Researcher: The target is a helix-turn-helix family protein from Bacillales, and the binder is a 125-residue nanobody.

Target sequence: MSNKRENLIILRGEKSRREIAAILEITPQMLGAIERGSRTPSLNLAKKIADLYNKPIDDIFFNLKGNEMCLL

Starting design: QVQLVETGGGLVQTGGSLRLSCKASGRDIEVLAMGWFRQAPGKERDFVAKINSASGATTYADSVKGRFTISRDNASNMVYLLMNNLKPEDTAVYYCAALIAAPDDYGDDEVHFYWGQGTQVTVSS

Predicted complex (target, then binder):
Amino acid sequence: MSNKRENLIILRGEKSRREIAAILEITPQMLGAIERGSRTPSLNLAKKIADLYNKPIDDIFFNLKGNEMCLL
Amino acid sequence: QVQLVETGGGLVQTGGSLRLSCKASGRDIEVLAMGWFRQAPGKERDFVAKINSASGATTYADSVKGRFTISRDNASNMVYLLMNNLKPEDTAVYYCAALIAAPDDYGDDEVHFYWGQGTQVTVSS
């Protein structure tokens, strides 16, 4: 099953990864990895993402589809 | 070392009530949100309810609104699901889930989504 965080991709919309990554002060590669689910954000970065999109942190990172890989 | 442990599942008759509990534990964790999912036989795992730790804001799936109530105890990192007016279609394995910041191997806090092992709820006719 995909760990893709589709809501992040939707929130970014038509903006490029380069544009959003610059605002977040990370690389576009790091942003892409977070969106694809292959990297997990730090708490500070997760808060910055939530603030950028004006959403509560759990609305972004609490996966409502229930198909994310289990972390033990 | 983060663990989610559910309790409170069981067999109940239609119209009955159950209360599920889940405790999040681990070293140096910060619970950001907790919630519940369920998976009926042959179906995908479905969202039931979540609660934001800081604000207490709740979100419910349409199928459980008015019947289920999510709550938490901040001091104990517990989440509860009070299930009233249960129906046979509520039969499922119920999974606790949590969004938690915890230190990685290098001491940096990372935000992960964690699952419990599930507890069976069976609603009989």
């Amino acid at each position: 099953m995909s760990n893709k965080r589709e809501n992040l991709i939707i929130l970014r919309g038509e903006k490029s990864r380069r544009e959003i990554a610059a605002i977040l002060e990370i690389t576009p590669q790091m942003l892409g990895a977070i969106e694809r689910g292959s990297r997990t954000p730090s708490l500070n970065l997760a808060k910055k993402i939530a603030d950028l999109y004006n959403k509560p942190i759990d609305d972004i990172f609490f996966n409502l589809k229930g198909n994310e890989m289990c972390l033990l | 070392q983060v663990q989610l442990v559910e309790t409170g599942g069981g067999l109940v008759q239609t119209g009955g009530s159950l209360r599920l509990s889940c405790k999040a534990s681990g070293r140096d964790i910060e619970v950001l949100a907790m919630g519940w999912f369920r998976q009926a036989p042959g179906k995908e795992r479905d969202f039931v309810a979540k609660i934001n730790s800081a604000s207490g804001a709740t979100t419910y799936a349409d199928s459980v609104k008015g019947r289920f109530t999510i709550s938490r105890d901040n001091a104990s990192n517990m989440v509860y699901l009070l299930m009233n007016n249960l129906k046979p279609e509520d039969t499922a394995v119920y999974y606790c889930a949590a969004l938690i910041a915890a230190p990685d191997d290098y001491g940096d806090d990372e935000v992960h989504f964690y699952w419990g092992q599930g507890t069976q709820v069976t609603v009989s006719s």

How does the nanobody sit?

Modeller: All structures and binding effects here are model predictions, not experimental findings. Numbering runs sequentially along each chain, without an antibody scheme.

Binder A33, F37, K50 and F113 gather around target F62, while F37, F47 and K50 meet target L64. In CDR2, K50 forms salt bridges with target D58 and D59, and N52 hydrogen-bonds to that same D58. In CDR3, D109 and V111 make backbone hydrogen bonds with target L43 and P41, respectively.

Researcher: The first round is F113M, in CDR3. What happens?

Modeller: Computed binding goes up, and this becomes the template, the design that further mutations build on. Phenylalanine lay against target F62 and N63, whereas methionine keeps only F62. A flexible hydrophobic chain may fit more comfortably beside that ring, though the contacts alone don't explain the gain.

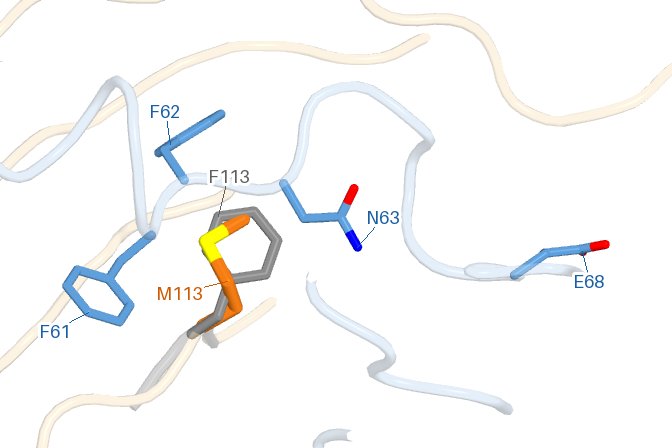
F113M, with the old side chain gray, the new one orange, and target F61, F62, N63 and E68 blue. Here and below, any dashes link polar atoms that lie close in one sampled model; a bond that most other predictions lack is treated as absent in the text.

Researcher: What about G35A/E110D, in CDR1 and CDR3?

Modeller: It ranks far lower. Binder G35 grazed target F62, and E110 brushed target T40, P41 and S42. The variant cannot be placed reliably, so its contacts are unknown. There may be little room for a methyl group at 35, but the shortened acid could also contribute.

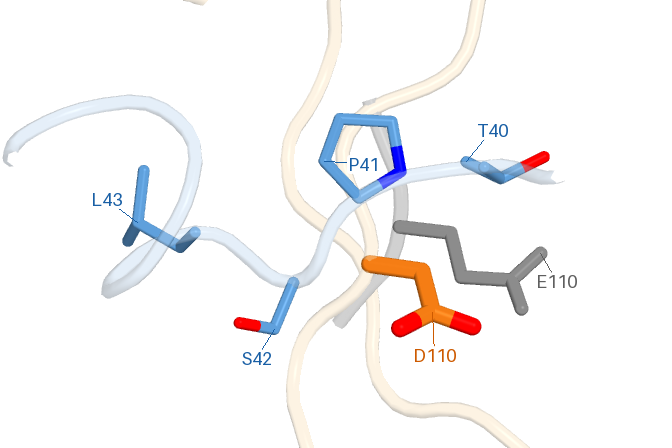
E110D beside target T40, P41, S42 and L43.

Researcher: And D109L/H112N, both in CDR3?

Modeller: The pair is predicted to bind better, and both mutations join the template. In the previous template, D109 only skimmed target P41, S42 and L43. Leucine rests against target L43 and restores the backbone hydrogen bond seen at the start. Binder H112 leaned on target T40, while asparagine just brushes target R5 and T40. Pairing two leucines plausibly helps, although neither mutation is tested alone.

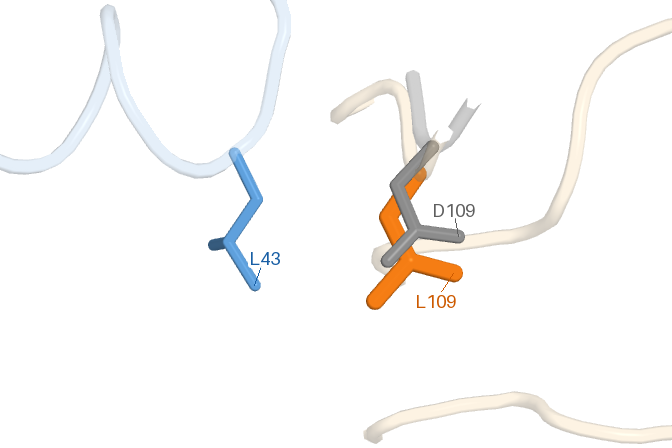
D109L beside target L43.

Researcher: How does L109N/V111N fare in the same loop?

Modeller: Predicted affinity is far lower. Both binder residues lay against target L43, with V111 also reaching target A46, and both made backbone hydrogen bonds. No dependable pose emerges for the variant. Asparagine has the same backbone groups, so I infer that this stretch also needs nonpolar side chains to hold it in place.

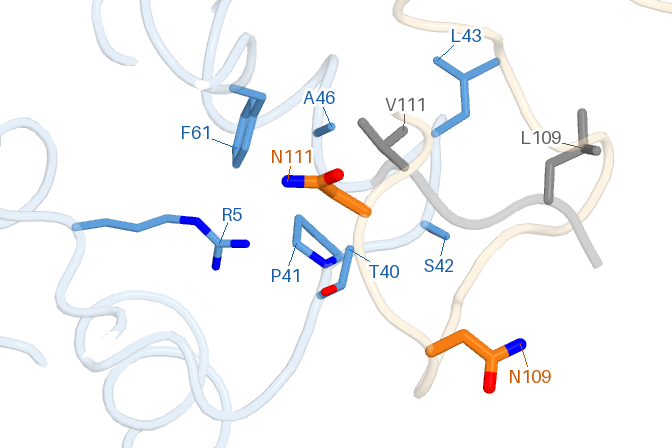
L109N/V111N with target residues including P41, L43 and A46.

Researcher: What does L99M/N112D do, again in CDR3?

Modeller: Computed binding goes down, so the template stays. Binder L99 contacted target D58 and F61, and methionine adds target I57 and F62. D112 sits more closely against target T40 than asparagine did. However, binder L32 loses target L43 and I57, so the local gains may come at the expense of neighbouring packing.

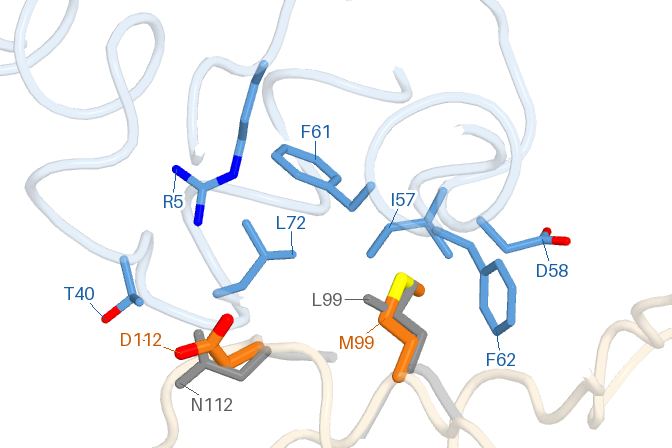
L99M/N112D with target residues including T40, I57, D58, F61 and F62.

Researcher: And A33I/G35D, in CDR1?

Modeller: That is predicted to destabilize the complex severely. Binder A33 nestled against target D58 and F62, with G35 at the edge of that ring, and the variant has no trustworthy placement. Extra bulk at 33 or a charge beside the aromatic ring could each be responsible.

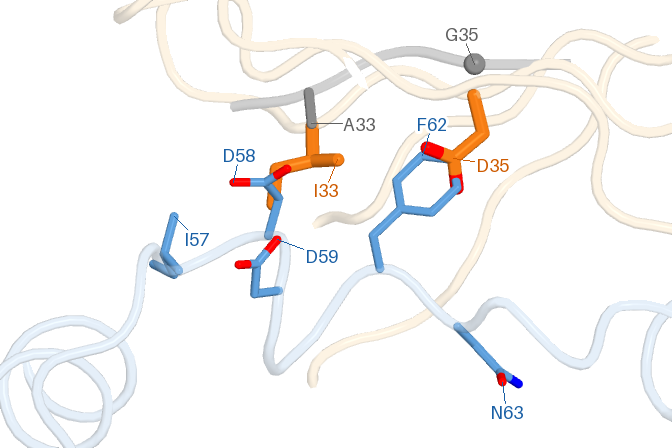
A33I/G35D laid onto the template's pose, near target I57, D58, D59, F62 and N63.

Researcher: What about A33I alone?

Modeller: It also ranks far lower, so this mutation is damaging even without G35D. Again the binding arrangement is uncertain. Alanine's methyl group fitted against target D58 and F62, and branched isoleucine probably needs more room than they leave.

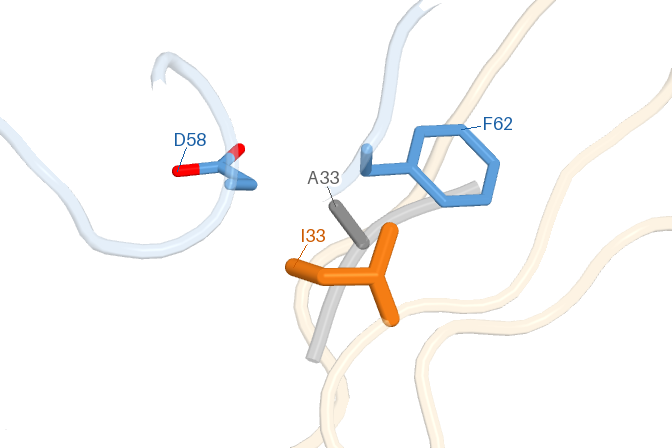
A33I beside target D58 and F62.

Researcher: How does L109I/E110D compare, back in CDR3?

Modeller: It is predicted to bind worse. Isoleucine keeps both the packing and the backbone bond with target L43. Binder E110 rests on target T40 in this template, but the shorter aspartate only skims target T40 through L43. Binder L32 loses target L43 and I57, although binder F47 gains target E68 and binder A97 gains target F62. Even conservative changes here seem to alter how other loops sit.

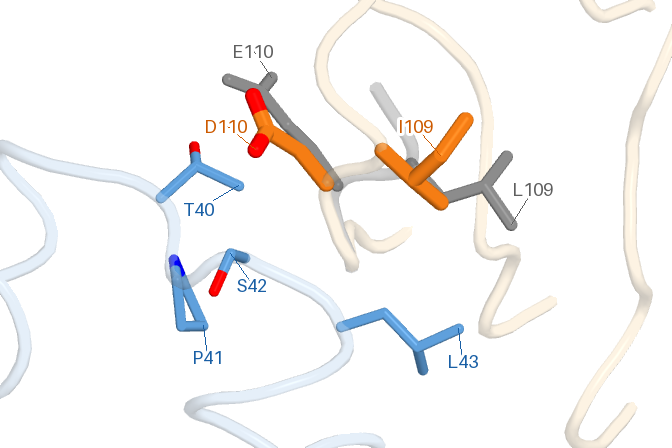
L109I/E110D along target T40, P41, S42 and L43.

Researcher: And L99M by itself?

Modeller: Computed binding goes down sharply. Methionine again extends leucine's contacts to target I57 and F62, while binder L32 loses target I57. The longer chain may displace its neighbour, so touching more residues need not mean fitting better. The milder drop with L99M/N112D suggests that the aspartate partly compensated there.

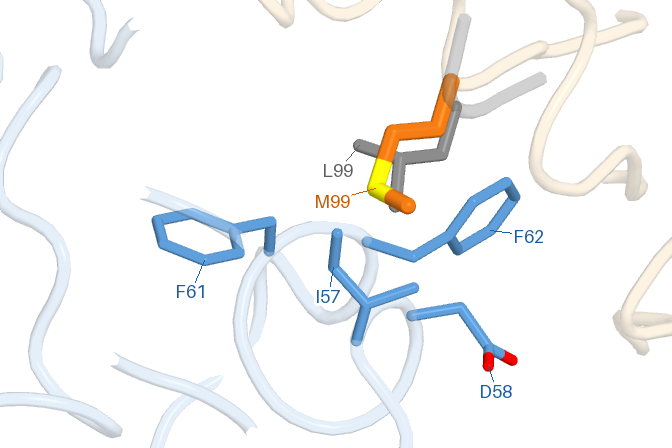
L99M among target I57, D58, F61 and F62.

Researcher: What comes of G35D/N112L, in CDR1 and CDR3?

Modeller: It ranks far below the template. Both original residues made only glancing contact, G35 with target F62 and N112 with target R5 and T40. The variant gives no reliable pose to inspect. Burying an acid near target F62 could be costly, but the leucine's part cannot be separated out.

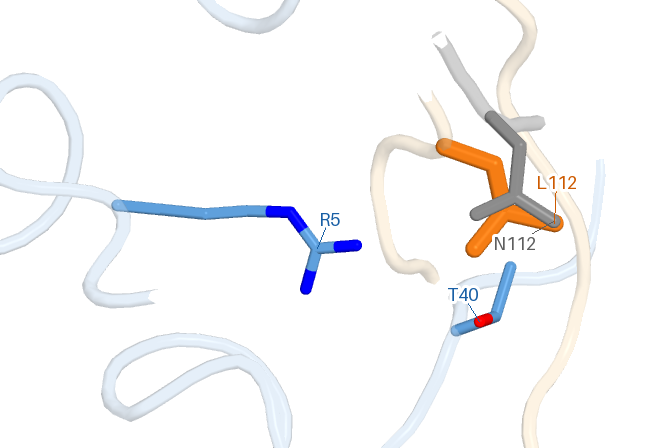
N112L laid onto the template's pose, beside target R5 and T40.

Researcher: What about E110K/V111S, in CDR3?

Modeller: Predicted affinity is much lower, and the pose shifts. Serine has no stable contact, giving up valine's backbone bond to target P41 and its packing with target L43 and A46. Lysine keeps target T40 and reaches target C70 and L71.

Binder L109 now bonds to target P41, and binder D108 meets target T40, suggesting that the loop has slipped along the surface. Binder L99 trades target D58 and F61 for I57, which binder L32 loses. Valine may be an anchor, though the charge reversal could also drive the movement.

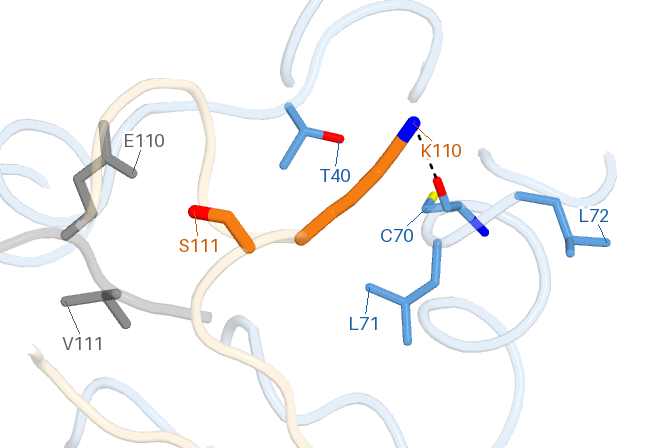
E110K/V111S near target T40, C70, L71 and L72, with the old binder laid onto the new pose.

Researcher: And A33F/L109N, in CDR1 and CDR3?

Modeller: The pair is predicted to destabilize the complex greatly. It puts a large ring where alanine met target D58 and F62, and a polar amide where leucine met target L43. No convincing pose remains. Both mutations echo earlier losses, so crowding and lost hydrophobic contact are each plausible.

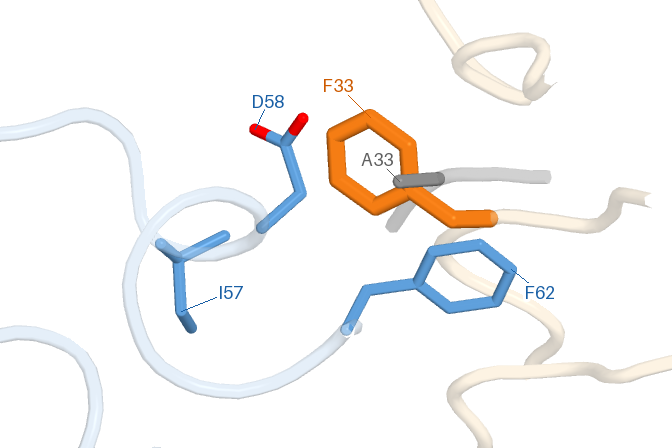
A33F beside target I57, D58 and F62.

Researcher: How about G35R/N52F, in CDR1 and CDR2?

Modeller: It is predicted to bind far worse, with no well-defined placement. Phenylalanine's side chain cannot reproduce the hydrogen bond from binder N52 to target D58, and arginine adds bulk and charge where glycine grazed target F62. Small, acidic and basic replacements at 35 all accompany large losses, which suggests limited space, but each comes with another mutation.

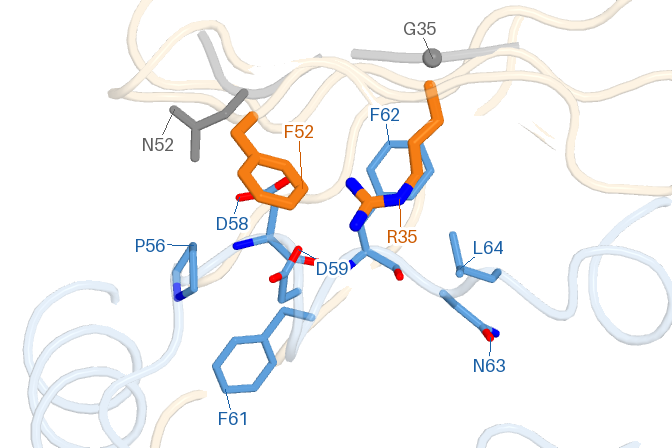
G35R/N52F laid onto the template's pose, with target residues including D58, D59, F62 and L64.

Researcher: What does A33V/N112T give, in CDR1 and CDR3?

Modeller: Computed binding goes down steeply. Valine still meets target D58 and F62, and threonine, like asparagine, only brushes target T40. But binder N52 and L99 lose their packing against target D58, and binder L32 loses target I57, even as binder A97 gains target F62. Valine may wedge the surfaces apart, consistent with the other enlargements at 33.

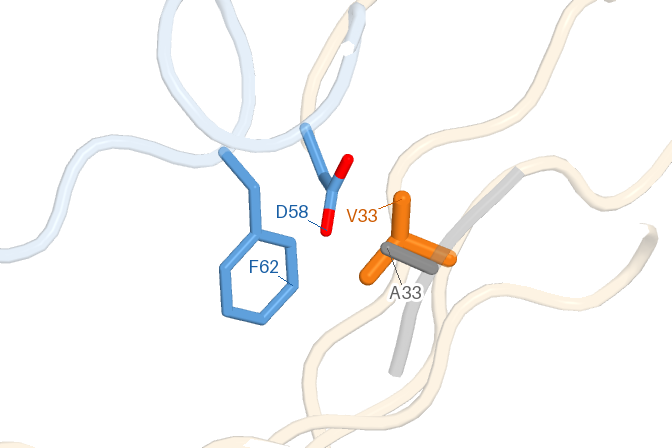
A33V beside target D58 and F62.

Researcher: And D108E/E110L, in CDR3?

Modeller: Predicted affinity is higher, and both mutations enter the template. Binder D108 had no lasting contact, whereas the longer glutamate reaches target S42. Leucine at 110 keeps target T40 and also settles against S42. Added reach and a nonpolar surface may cover this target loop better, though the credit belongs to the pair.

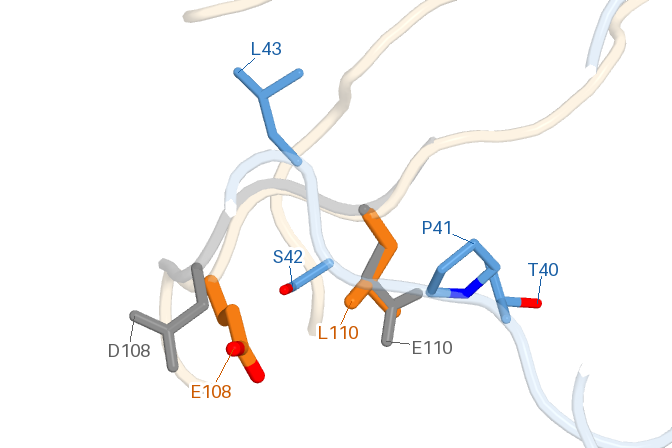
D108E/E110L along target T40, P41, S42 and L43.

Researcher: What happens with A101D/M113L, also in CDR3?

Modeller: It ranks far lower. Position 101 still contacts target L43, and 113 still contacts target F62. Elsewhere, binder L32, A33 and K50 lose target I57, F62 and L64, respectively. A charge against the target's leucine, or a branched chain against its phenylalanine, may disturb the wider fit.

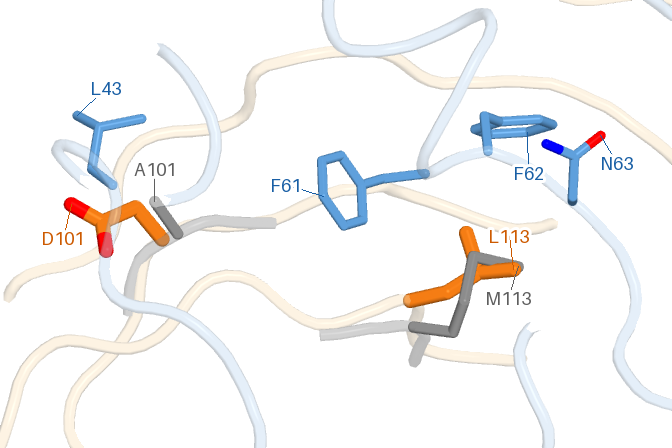
A101D/M113L near target L43, F61, F62 and N63.

Researcher: Which design is best overall?

Modeller: The template carrying D108E/D109L/E110L/H112N/F113M. It is predicted to bind far better than the start, and its interface is modelled with confidence.

Final design: QVQLVETGGGLVQTGGSLRLSCKASGRDIEVLAMGWFRQAPGKERDFVAKINSASGATTYADSVKGRFTISRDNASNMVYLLMNNLKPEDTAVYYCAALIAAPDDYGELLVNMYWGQGTQVTVSS

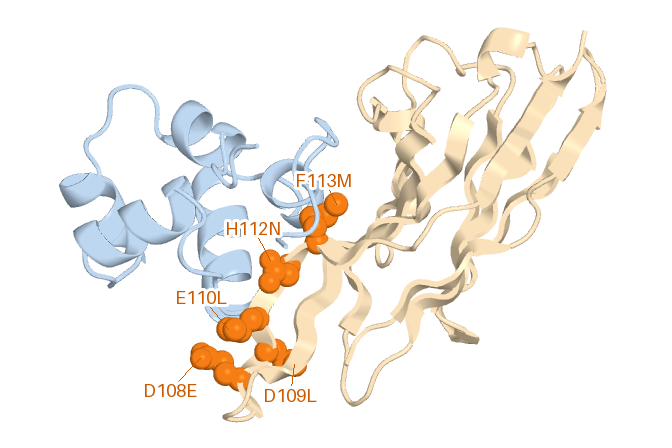
The final complex, with the target pale blue, the binder pale orange, and side chains that differ from the start as orange spheres.

Researcher: So what does this target want from a binder?

Modeller: The predictions favor closely fitted nonpolar contact in two areas. Around target F61, F62 and L64, that means the binder's framework aromatics F37 and F47, leucine at 99, methionine at 113 and a small alanine at 33, probably with glycine at 35. Along target T40 through A46, it means hydrophobic binder L109, L110 and V111, with backbone bonds from 109 and 111, and E108 reaching target S42. Binder K50 and N52 supply a positive charge and a hydrogen bond at the target's acidic D58 and D59 patch, though neither is tested alone.

They disfavor more bulk at binder position 33 and methionine at 99. On the less direct evidence of paired mutations, they also disfavor side chains at 35, polar replacements at 109 and 111, and an acid at 101. Preserving binder L32 against target I57 appears to matter too, since that contact disappears in every lower-ranked variant whose pose can be read.